# Reshaping an Antibody Against a DUF3067 Family Protein, Step by Step

The target is a DUF3067 family protein from unclassified Synechococcales.

Target sequence: MTGQAFHQLMLGKWGRSYDVQLRKTQGKIFVQIMWKFWGQASYPRGLEAHLEHLTEVGNYIQALGMVESFQAAVSQAKGHPRIGKAISIPLDVDLGDRASEWMLND

Starting antibody Fv, heavy chain (H:) and light chain (L:), each numbered sequentially from its first residue: VH: DVQLVESGGGLVQPGGSRKLSCSASGFTLSSGDMHWVRQAPEKGLEWVAYIMKPINLKYYADTVKGRFTISRDDPKNTLFLQMTSLRSEDTAMYYCVRDNSLSTKTSNYFWGQGTTLTVSS VL: DIVMTQATSSVPVTPGESVSISCRSSKSVPKLNGYPQLYWFLQRPGQSPQLLIYRASSRASGVPDRFSGSGSGTAFTLTISRLEAEDVGVYYCMQNSGFLMTFGAGTKLELK

Folding the sequences together gives this model.
Amino acid sequence: MTGQAFHQLMLGKWGRSYDVQLRKTQGKIFVQIMWKFWGQASYPRGLEAHLEHLTEVGNYIQALGMVESFQAAVSQAKGHPRIGKAISIPLDVDLGDRASEWMLND
Amino acid sequence: DVQLVESGGGLVQPGGSRKLSCSASGFTLSSGDMHWVRQAPEKGLEWVAYIMKPINLKYYADTVKGRFTISRDDPKNTLFLQMTSLRSEDTAMYYCVRDNSLSTKTSNYFWGQGTTLTVSS
Amino acid sequence: DIVMTQATSSVPVTPGESVSISCRSSKSVPKLNGYPQLYWFLQRPGQSPQLLIYRASSRASGVPDRFSGSGSGTAFTLTISRLEAEDVGVYYCMQNSGFLMTFGAGTKLELK
Repeated sequence: MTGQAFHQLMLGKWGRSYDVQLRKTQGKIFVQIMWKFWGQASYPRGLEAHLEHLTEVGNYIQALGMVESFQAAVSQAKGHPRIGKAISIPLDVDLGDRASEWMLND
Repeated sequence: DVQLVESGGGLVQPGGSRKLSCSASGFTLSSGDMHWVRQAPEKGLEWVAYIMKPINLKYYADTVKGRFTISRDDPKNTLFLQMTSLRSEDTAMYYCVRDNSLSTKTSNYFWGQGTTLTVSS
Repeated sequence: DIVMTQATSSVPVTPGESVSISCRSSKSVPKLNGYPQLYWFLQRPGQSPQLLIYRASSRASGVPDRFSGSGSGTAFTLTISRLEAEDVGVYYCMQNSGFLMTFGAGTKLELK
């Protein structure tokens, strides 16, 4: 998923293009939609850097095979990110036998 | 000046254990994904293991699954391959490889110098 | 499970000629943001592999313009125009399926 597509997905859903991060917690993988957004005075990235960041996160989502699932989950998400409360989108990755190895060393 | 330097190879008996190290300089190891790739004498390249920078996800070739463990120490800027239950088929030159293929950067793969592991009686 | 095939294992060459090396995959090579995830490496005698081509057709930094990559889907080609003696070695194609590096068996260029 390109950074431009990711940007437009969030603009279409929430009217704002938020900062995002990939996270693993308790052996589960999430994309966190943070409360800071592009165009906010406190947000450190200009548009080009923001789109590059979205492209990198989108590349990991695609490498995990989860682009369509992620897009659907964003469309179905209730509410928007708030200060101190990100929206966490689970990636239910089917890794088969590989999942146990991903848990060995944190 | 970007460098990857592998070490810890040498002669090991079958059934033995060995820990390979890969030291990075000129960049932060956690700035990219990392692989181990090996090459048996007079043979081609075989992918061994992978570690993902953002969330420490690890992935292994079927030939080494359950015997090898990839890990990194970010403060020491060092990647490791812990090997156990070694077999003669594990005899190879081992390379660490930096992978930026999922980033927007232009240089996608960078290889270290290699370290030789020999598994023999 | 994807298989990368380099049908030609060795090609005798003469400096100055143009040479093409083929690589085929058993499945369509995945695209990331419109770019095929297909790579070419050169391993010169006694050296570690080095990246020549990424995204099927983009030259890595410092790689001369006599190296060019082409192809899509399941069929890819590396072309070396005006070959130089230093271009001898083993050429590997590789595709990544997200996390996996899957290599072809290699094509050796050697002087006649």

Every structure and outcome below was computed, by having a model build each interface and then scoring it; nothing was measured, and real binding remains unknown.

## Step 1: H:p.Met34Ser + H:p.Asn56Ser

This step paired a change in CDR-H1 with one in CDR-H2. Together they were predicted to be harmless, scoring about level with the starting design, which stayed the baseline. H:Met34 had no steady contact with the target, and neither did its serine replacement. H:Asn56 had only brushed target Lys24 and Asn105, and H:Ser56 still grazed Lys24. Elsewhere, L:Phe99 lost its contact with target Trp102. Side chains that do little at an interface can probably be swapped cheaply.

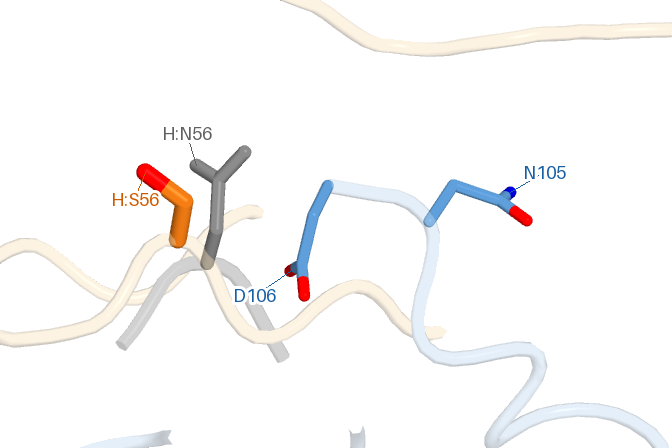
Close-up of H:p.Asn56Ser with target Asn105 and Asp106; the old side chain is gray, the new one orange and the target's residues blue. Throughout, dashed lines are the polar contacts of just the one model drawn; the discussion ignores those that don't recur across predictions.

## Step 2: H:p.Thr104Pro + L:p.Phe99Leu

Here one change fell in CDR-H3 and the other in CDR-L3. The modelled interface improved, and this pair became the new baseline. H:Thr104 had rested against target Glu52 and Thr55, on a helix; H:Pro104 covered both and reached Glu56 as well. Next to it, H:Lys105 gained a salt bridge with Glu52. L:Leu99 kept Ala63 but gave up Leu64 and Trp102, while H:Lys58 and H:Lys65 lost contacts with Asn105 and Glu101. The new lysine–glutamate charge pairing may have helped, though the two changes were not tested apart.

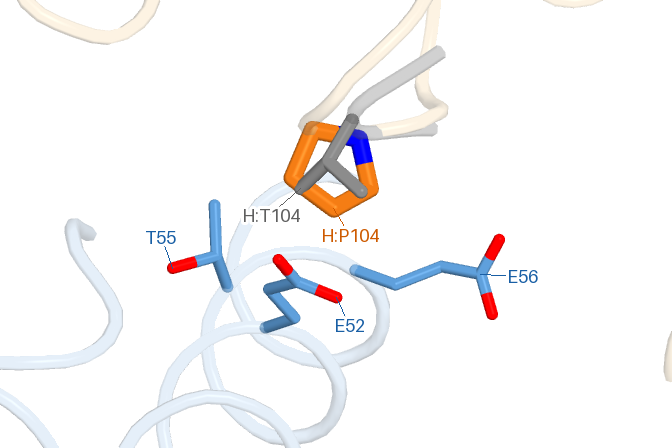
Close-up of H:p.Thr104Pro with target Glu52, Thr55 and Glu56.

## Step 3: H:p.Pro104Ser + L:p.Leu99Phe

The same two positions changed again, with serine at H:104 and phenylalanine back at L:99. By the score the result was inferior, so the baseline was kept. H:Pro104 had touched target Glu52, Thr55 and Glu56; H:Ser104 held only Thr55. L:Phe99 regained Leu64 alongside Ala63, and H:Tyr59 picked up Leu95. Small, polar serine probably offered the helix less surface than proline, but the light-chain change may also have contributed.

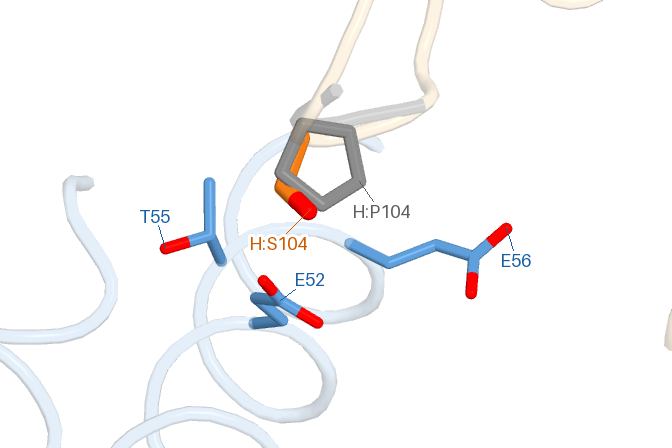
Close-up of H:p.Pro104Ser with target Glu52, Thr55 and Glu56.

## Step 4: H:p.Tyr50Arg + H:p.Lys58Leu

Both changes sat in CDR-H2. The pair was predicted to be harmful, and the baseline stood. H:Tyr50 had only grazed target Tyr60, and H:Arg50 found no steady partner. H:Lys58, which had formed a salt bridge with target Asp106, became a leucine resting against Trp102. The whole modelled pose also shifted, so the loss cannot be pinned on either side chain.

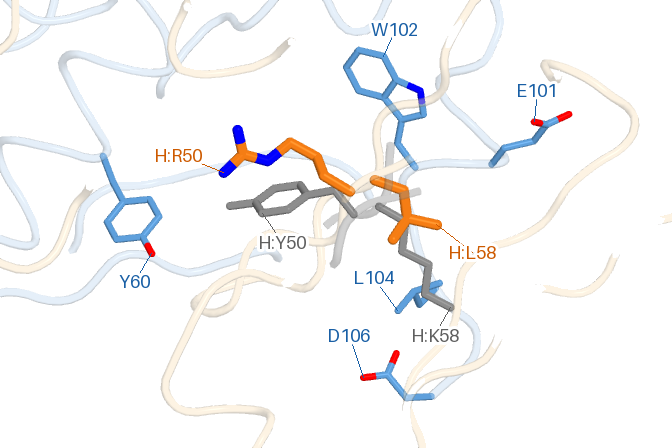
Close-up of H:p.Lys58Leu and H:p.Tyr50Arg with target Tyr60, Glu101, Trp102, Leu104 and Asp106.

## Step 5: H:p.Lys58Val + L:p.Leu32Thr

This step joined another change at H:58 with one in CDR-L1. The outcome was essentially unchanged by the score, and the baseline was not replaced. H:Val58 gave up the salt bridge with target Asp106 and merely skimmed Glu101, Trp102 and Asn105. L:Leu32 had lain against Asn59 and Gln62; L:Thr32 kept only Asn59. The Asp106 salt bridge therefore seemed dispensable, perhaps because a charge pair at the edge of an interface can be satisfied by water instead.

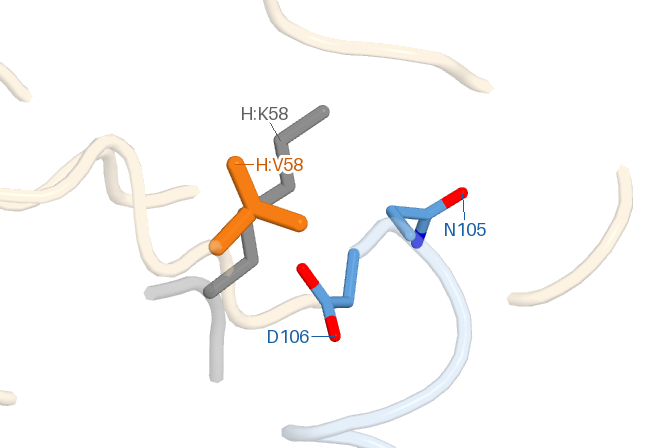
Close-up of H:p.Lys58Val with target Asn105 and Asp106.

## Step 6: H:p.Leu102Ser + H:p.Lys105Met

Two CDR-H3 residues changed together. The modelled interface deteriorated badly, and the baseline was retained. H:Leu102 had been well buried, touching target Asn59, Tyr60 and Ala63 while its backbone hydrogen-bonded to Asn59. H:Lys105 had held its salt bridge with Glu52. With serine and methionine in their places, the model could no longer position either residue reliably against the target. The pair removed a greasy anchor and a positive charge at once, which plausibly explains the size of the drop, but not each one's share.

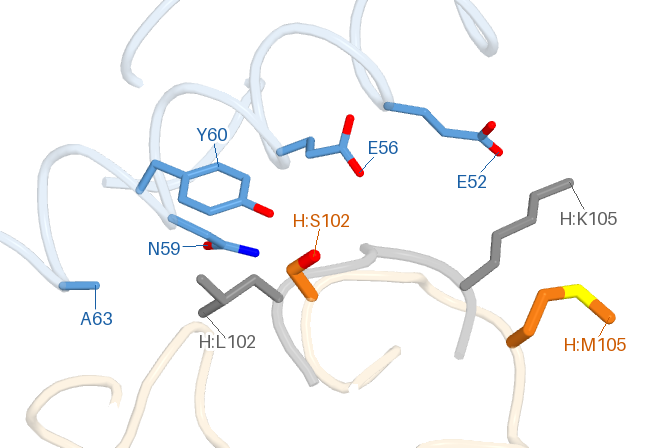
Close-up of H:p.Leu102Ser and H:p.Lys105Met, the variant laid onto the earlier design's pose, with target Glu52, Glu56, Asn59, Tyr60 and Ala63.

## Step 7: H:p.Pro54Gly + H:p.Tyr59Asn

Both of these changes lay in CDR-H2. The result was superior by the score and became the new baseline. On contacts alone that was surprising: H:Pro54 had rested against target Leu22 and Tyr60, whereas H:Gly54 touched nothing steadily. H:Asn59 kept Trp102 but lost the Arg98 contact that H:Tyr59 had made. The one gain was H:Lys53, which now lay against Tyr60. These contacts do not fully explain the improvement.

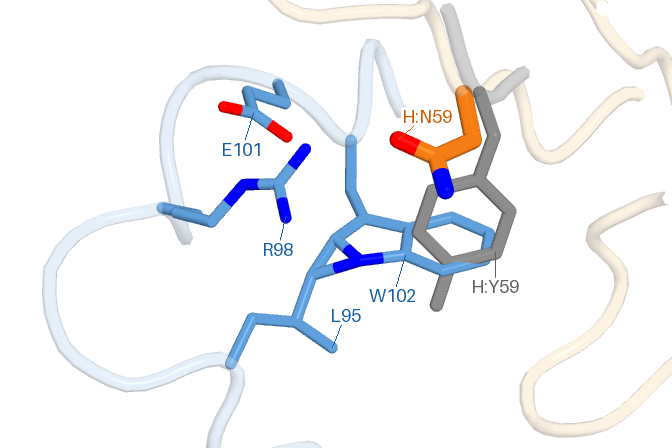
Close-up of H:p.Tyr59Asn with target Leu95, Arg98, Glu101 and Trp102.

## Step 8: H:p.Leu102His + L:p.Leu99Val

A CDR-H3 change was combined with one in CDR-L3. The design came out inferior, leaving the baseline in place. H:His102 preserved the backbone hydrogen bond to target Asn59 and the contacts with Asn59 and Tyr60, but lost Ala63. L:Val99 also let go of Ala63, keeping Trp102, and H:Pro104 lost Glu56. Histidine is more polar than leucine, so it was probably a poorer match for this greasy spot, although valine's part remains unknown.

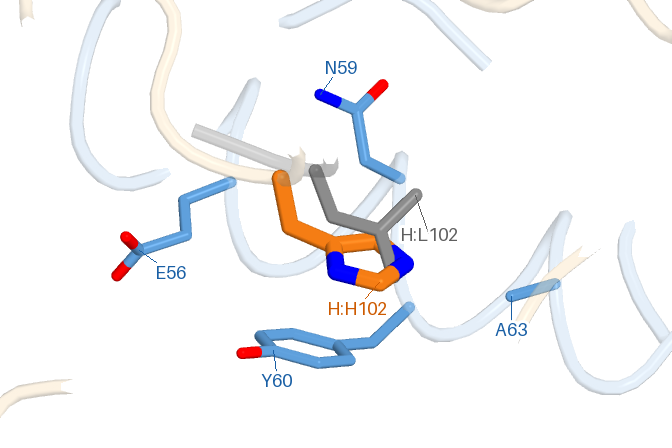
Close-up of H:p.Leu102His with target Glu56, Asn59, Tyr60 and Ala63.

## Step 9: H:p.Met52Leu + H:p.Lys58Leu

Two CDR-H2 residues both became leucine. This was predicted to be strongly harmful, and the baseline did not move. H:Leu52 still rested against target Tyr60, just as H:Met52 had. H:Leu58 even gained a backbone-to-backbone hydrogen bond with Met103 and a contact with Asn105, where H:Lys58 had only brushed Glu101 and Trp102. Meanwhile, H:Ile55 lost its backbone hydrogen bond to Lys24. That loss is a clue, but the listed contacts do not account for so large a fall.

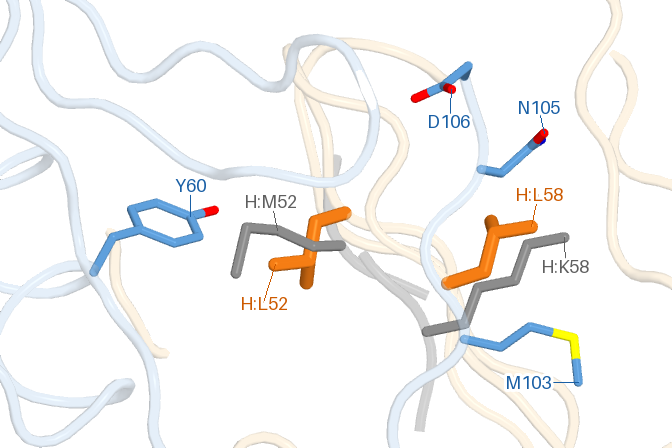
Close-up of H:p.Lys58Leu and H:p.Met52Leu with target Tyr60, Met103, Asn105 and Asp106.

## Step 10: H:p.Ile55Tyr + H:p.Lys58Arg

Again both changes were in CDR-H2. The interface deteriorated by a wide margin in the model, so the baseline held. H:Ile55 had lain along target strand residues Leu22, Arg23, Lys24 and Ile29, with a backbone hydrogen bond to Lys24. H:Tyr55 kept only Leu22 and Arg23, adding a side-chain hydrogen bond to the backbone of Leu22. H:Arg58 stayed as peripheral as the lysine before it. Tyrosine's larger, partly polar side chain probably suited the isoleucine's place poorly.

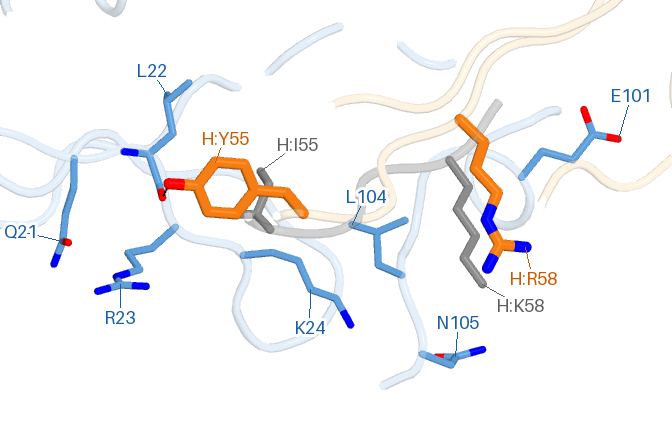
Close-up of H:p.Ile55Tyr and H:p.Lys58Arg with target Gln21, Leu22, Arg23, Lys24, Glu101, Leu104 and Asn105.

## Step 11: H:p.Ile55Leu + H:p.Leu57Ile

This step exchanged leucine and isoleucine between two CDR-H2 positions. The score was inferior, and the baseline carried on. H:Leu55 touched only target Leu22, losing Arg23, Lys24, Ile29 and the backbone hydrogen bond. H:Ile57 kept Ile29 and Trp102 and added Leu104. Since leucine and isoleucine are equally greasy, side-chain shape at H:55 probably mattered too.

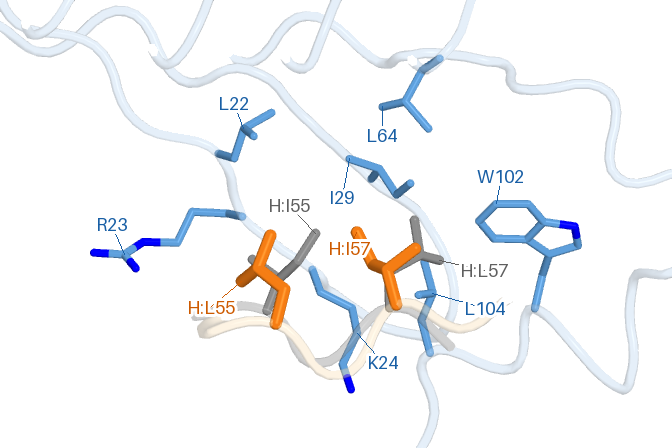
Close-up of H:p.Ile55Leu and H:p.Leu57Ile with target Leu22, Arg23, Lys24, Ile29, Leu64, Trp102 and Leu104.

## Step 12: H:p.Ile55Thr + H:p.Pro104Leu

A change in CDR-H2 was joined to one in CDR-H3. The pair was predicted to be harmful, and the baseline was unchanged. H:Thr55 still met target Leu22, Arg23 and Ile29 but lost Lys24, including the backbone hydrogen bond. H:Leu104 kept Thr55 alone, giving up the proline's contacts with Glu52 and Glu56. Threonine is smaller and more polar than isoleucine, a likely handicap, but both positions lost contact here.

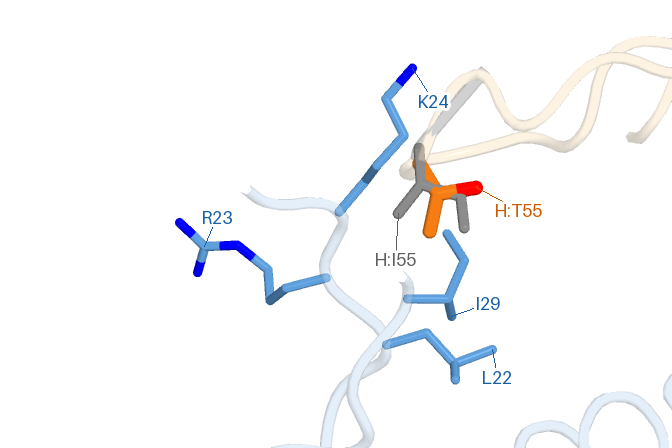
Close-up of H:p.Ile55Thr with target Leu22, Arg23, Lys24 and Ile29.

## Step 13: H:p.Asp33Ser + L:p.Leu99Tyr

One change was in CDR-H1, the other in CDR-L3. The result was far inferior by the score, and the baseline remained. H:Asp33 had hydrogen-bonded to target Tyr60 and lain against it; H:Ser33 only grazed that residue. L:Tyr99 kept Ala63 and gained Leu64 but lost Trp102. Serine is shorter than aspartate and carries no charge, so the lost hydrogen bond is a reasonable suspect, though not an isolated one.

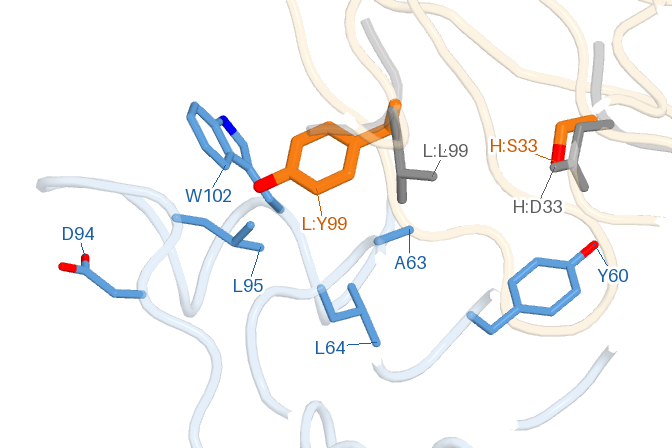
Close-up of L:p.Leu99Tyr and H:p.Asp33Ser with target Tyr60, Ala63, Leu64, Asp94, Leu95 and Trp102.

## Step 14: L:p.Lys31Ile + L:p.Leu99Ser

Both changes were in the light chain, in CDR-L1 and CDR-L3. They were predicted to be harmless, and the baseline was left as it was. L:Ile31 kept the hydrogen bond to target Gln62, as expected for a bond made by the binder's backbone. L:Ser99 lost Ala63 but kept Trp102 and gained a hydrogen bond to Arg98. H:Leu102 lost its Ala63 contact as well. The new polar contact may have offset the greasy ones.

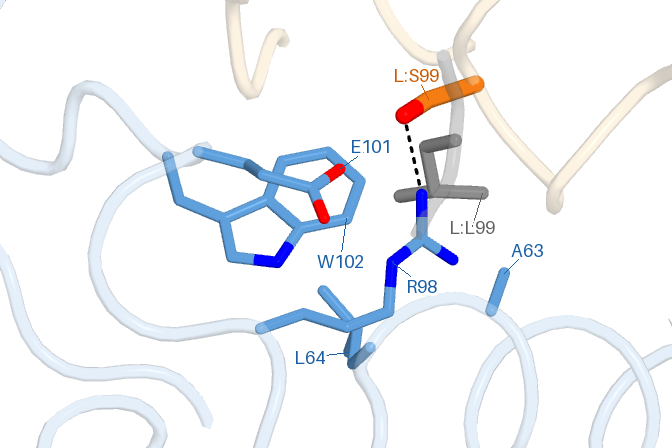
Close-up of L:p.Leu99Ser with target Ala63, Leu64, Arg98, Glu101 and Trp102.

## Step 15: H:p.Lys53Ser + H:p.Asn59Tyr

Two CDR-H2 positions changed. The modelled interface deteriorated severely, and the baseline was kept. H:Lys53 had formed a salt bridge with target Glu56 and lain against Tyr60; H:Ser53 touched neither. H:Tyr59 exchanged the asparagine's contact with Trp102 for one with Leu95. H:Asn56 gained a backbone hydrogen bond to Lys24 and L:Leu100 reached Arg98, but H:Ile55 lost Ile29. Removing the positive charge facing Glu56 probably hurt, with the caveat that H:59 changed too.

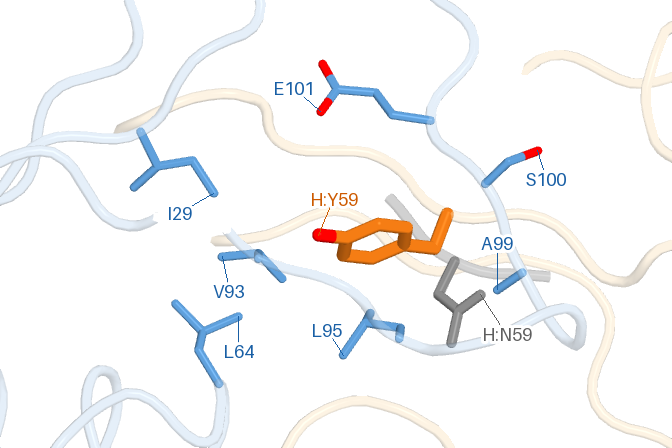
Close-up of H:p.Asn59Tyr with target Ile29, Leu64, Val93, Leu95, Ala99, Ser100 and Glu101.

## Step 16: H:p.Leu57Phe + H:p.Ser103Asn

This step changed CDR-H2 and CDR-H3 together. The outcome was inferior, and the baseline stayed. H:Phe57 held target Ile29 but not Trp102, which H:Leu57 had also touched. H:Asn103, like the serine before it, was marginal. The pose shifted: the backbone hydrogen bond to Lys24 passed from H:Ile55 to H:Asn56, and L:Gly98 gained one with the backbone of Ala63. Phenylalanine's extra bulk may have driven the shift, but the contacts do not settle it.

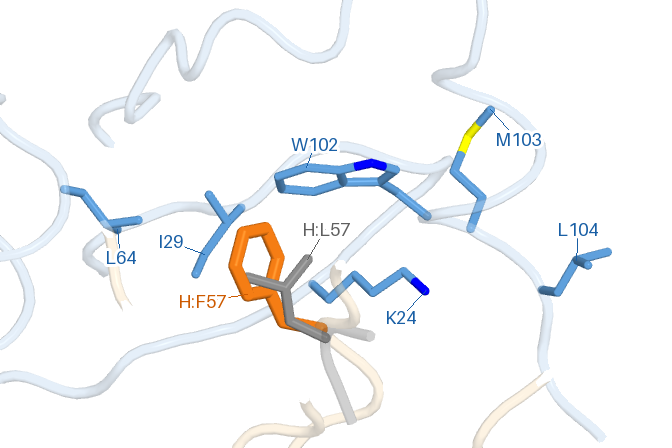
Close-up of H:p.Leu57Phe with target Lys24, Ile29, Leu64, Trp102, Met103 and Leu104.

## Step 17: H:p.Gly54Trp + H:p.Asn59Tyr

Both changes were in CDR-H2, with tyrosine tried again at H:59. The pair was predicted to be helpful and became the new baseline. H:Gly54 had made no steady contact, whereas H:Trp54 spread across target Leu22, Glu56, Val57 and Tyr60. H:Tyr59 traded Trp102 for Leu95 and Arg98, and H:Leu57 also lost Trp102. Tryptophan's large aromatic surface likely suited this partly greasy patch, though tyrosine may have shared in the gain.

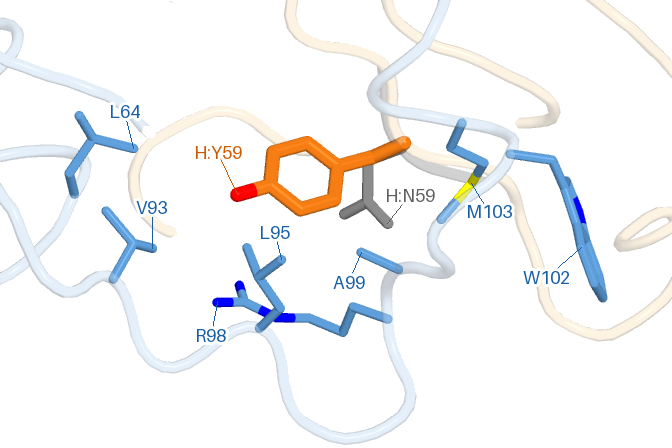
Close-up of H:p.Asn59Tyr with target Leu64, Val93, Leu95, Arg98, Ala99, Trp102 and Met103.

## Step 18: H:p.Tyr59Lys + L:p.Leu100Glu

A CDR-H2 change was paired with one in CDR-L3. The score hardly moved, and the baseline was not replaced. H:Lys59 gave up target Leu95 and Arg98 for Trp102, and H:Lys58 gained a backbone-to-backbone hydrogen bond with that same tryptophan. L:Leu100 had only skimmed Arg98, and L:Glu100 touched nothing steadily. The exchanged contacts may simply have balanced out.

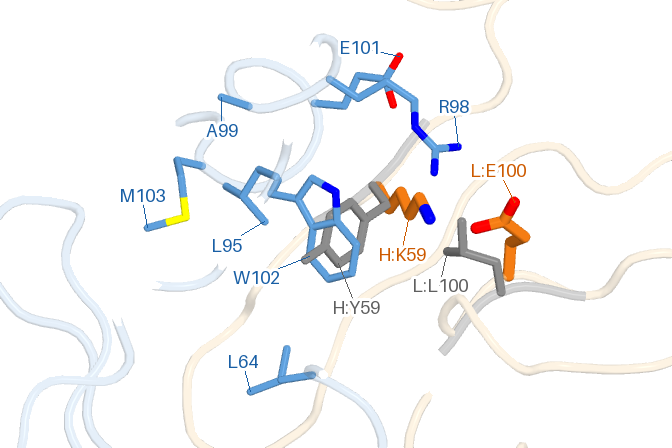
Close-up of H:p.Tyr59Lys and L:p.Leu100Glu with target Leu64, Leu95, Arg98, Ala99, Glu101, Trp102 and Met103.

## The resulting design

The overall best was the design from step 17, far superior to the starting one by the score. It differed from the start by H:p.Pro54Trp, H:p.Thr104Pro and L:p.Phe99Leu; H:59 had returned to its original tyrosine.

Final design: VH: DVQLVESGGGLVQPGGSRKLSCSASGFTLSSGDMHWVRQAPEKGLEWVAYIMKWINLKYYADTVKGRFTISRDDPKNTLFLQMTSLRSEDTAMYYCVRDNSLSPKTSNYFWGQGTTLTVSS VL: DIVMTQATSSVPVTPGESVSISCRSSKSVPKLNGYPQLYWFLQRPGQSPQLLIYRASSRASGVPDRFSGSGSGTAFTLTISRLEAEDVGVYYCMQNSGLLMTFGAGTKLELK

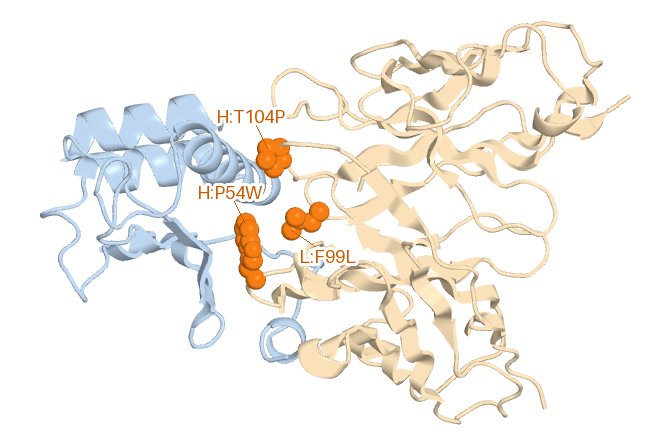
The whole final complex, target pale blue and binder pale orange, with the side chains that differ from the start as orange spheres.

## What this target wants from a binder

The predictions favored a heavy-chain-led interface centered on the target helix around Tyr60. H:102 called for a greasy leucine; serine and histidine both appeared in losing pairs. H:54 did well with a broad aromatic, tryptophan, though glycine had also featured in an improvement. H:55 gave the most consistent lesson: isoleucine suited the strand around Leu22 and Lys24, and tyrosine, leucine and threonine all came with losses.

Charge and polarity mattered near the acidic helix residues. Lysines at H:53 and H:105 faced Glu56 and Glu52, and aspartate at H:33 bonded to Tyr60. Replacing any of them coincided with a large predicted drop, always alongside another change. Proline at H:104 was favored over serine and leucine, with the same doubt.

Other positions were forgiving. H:59 accepted tyrosine or lysine, L:99 leucine or serine, and L:31 isoleucine. H:58 tolerated valine, yet leucine and arginine there appeared only in losing pairs. The predictions thus favored keeping the greasy and charged anchors, filling the patch near H:54, and avoiding small polar replacements at H:102, H:53 and H:33.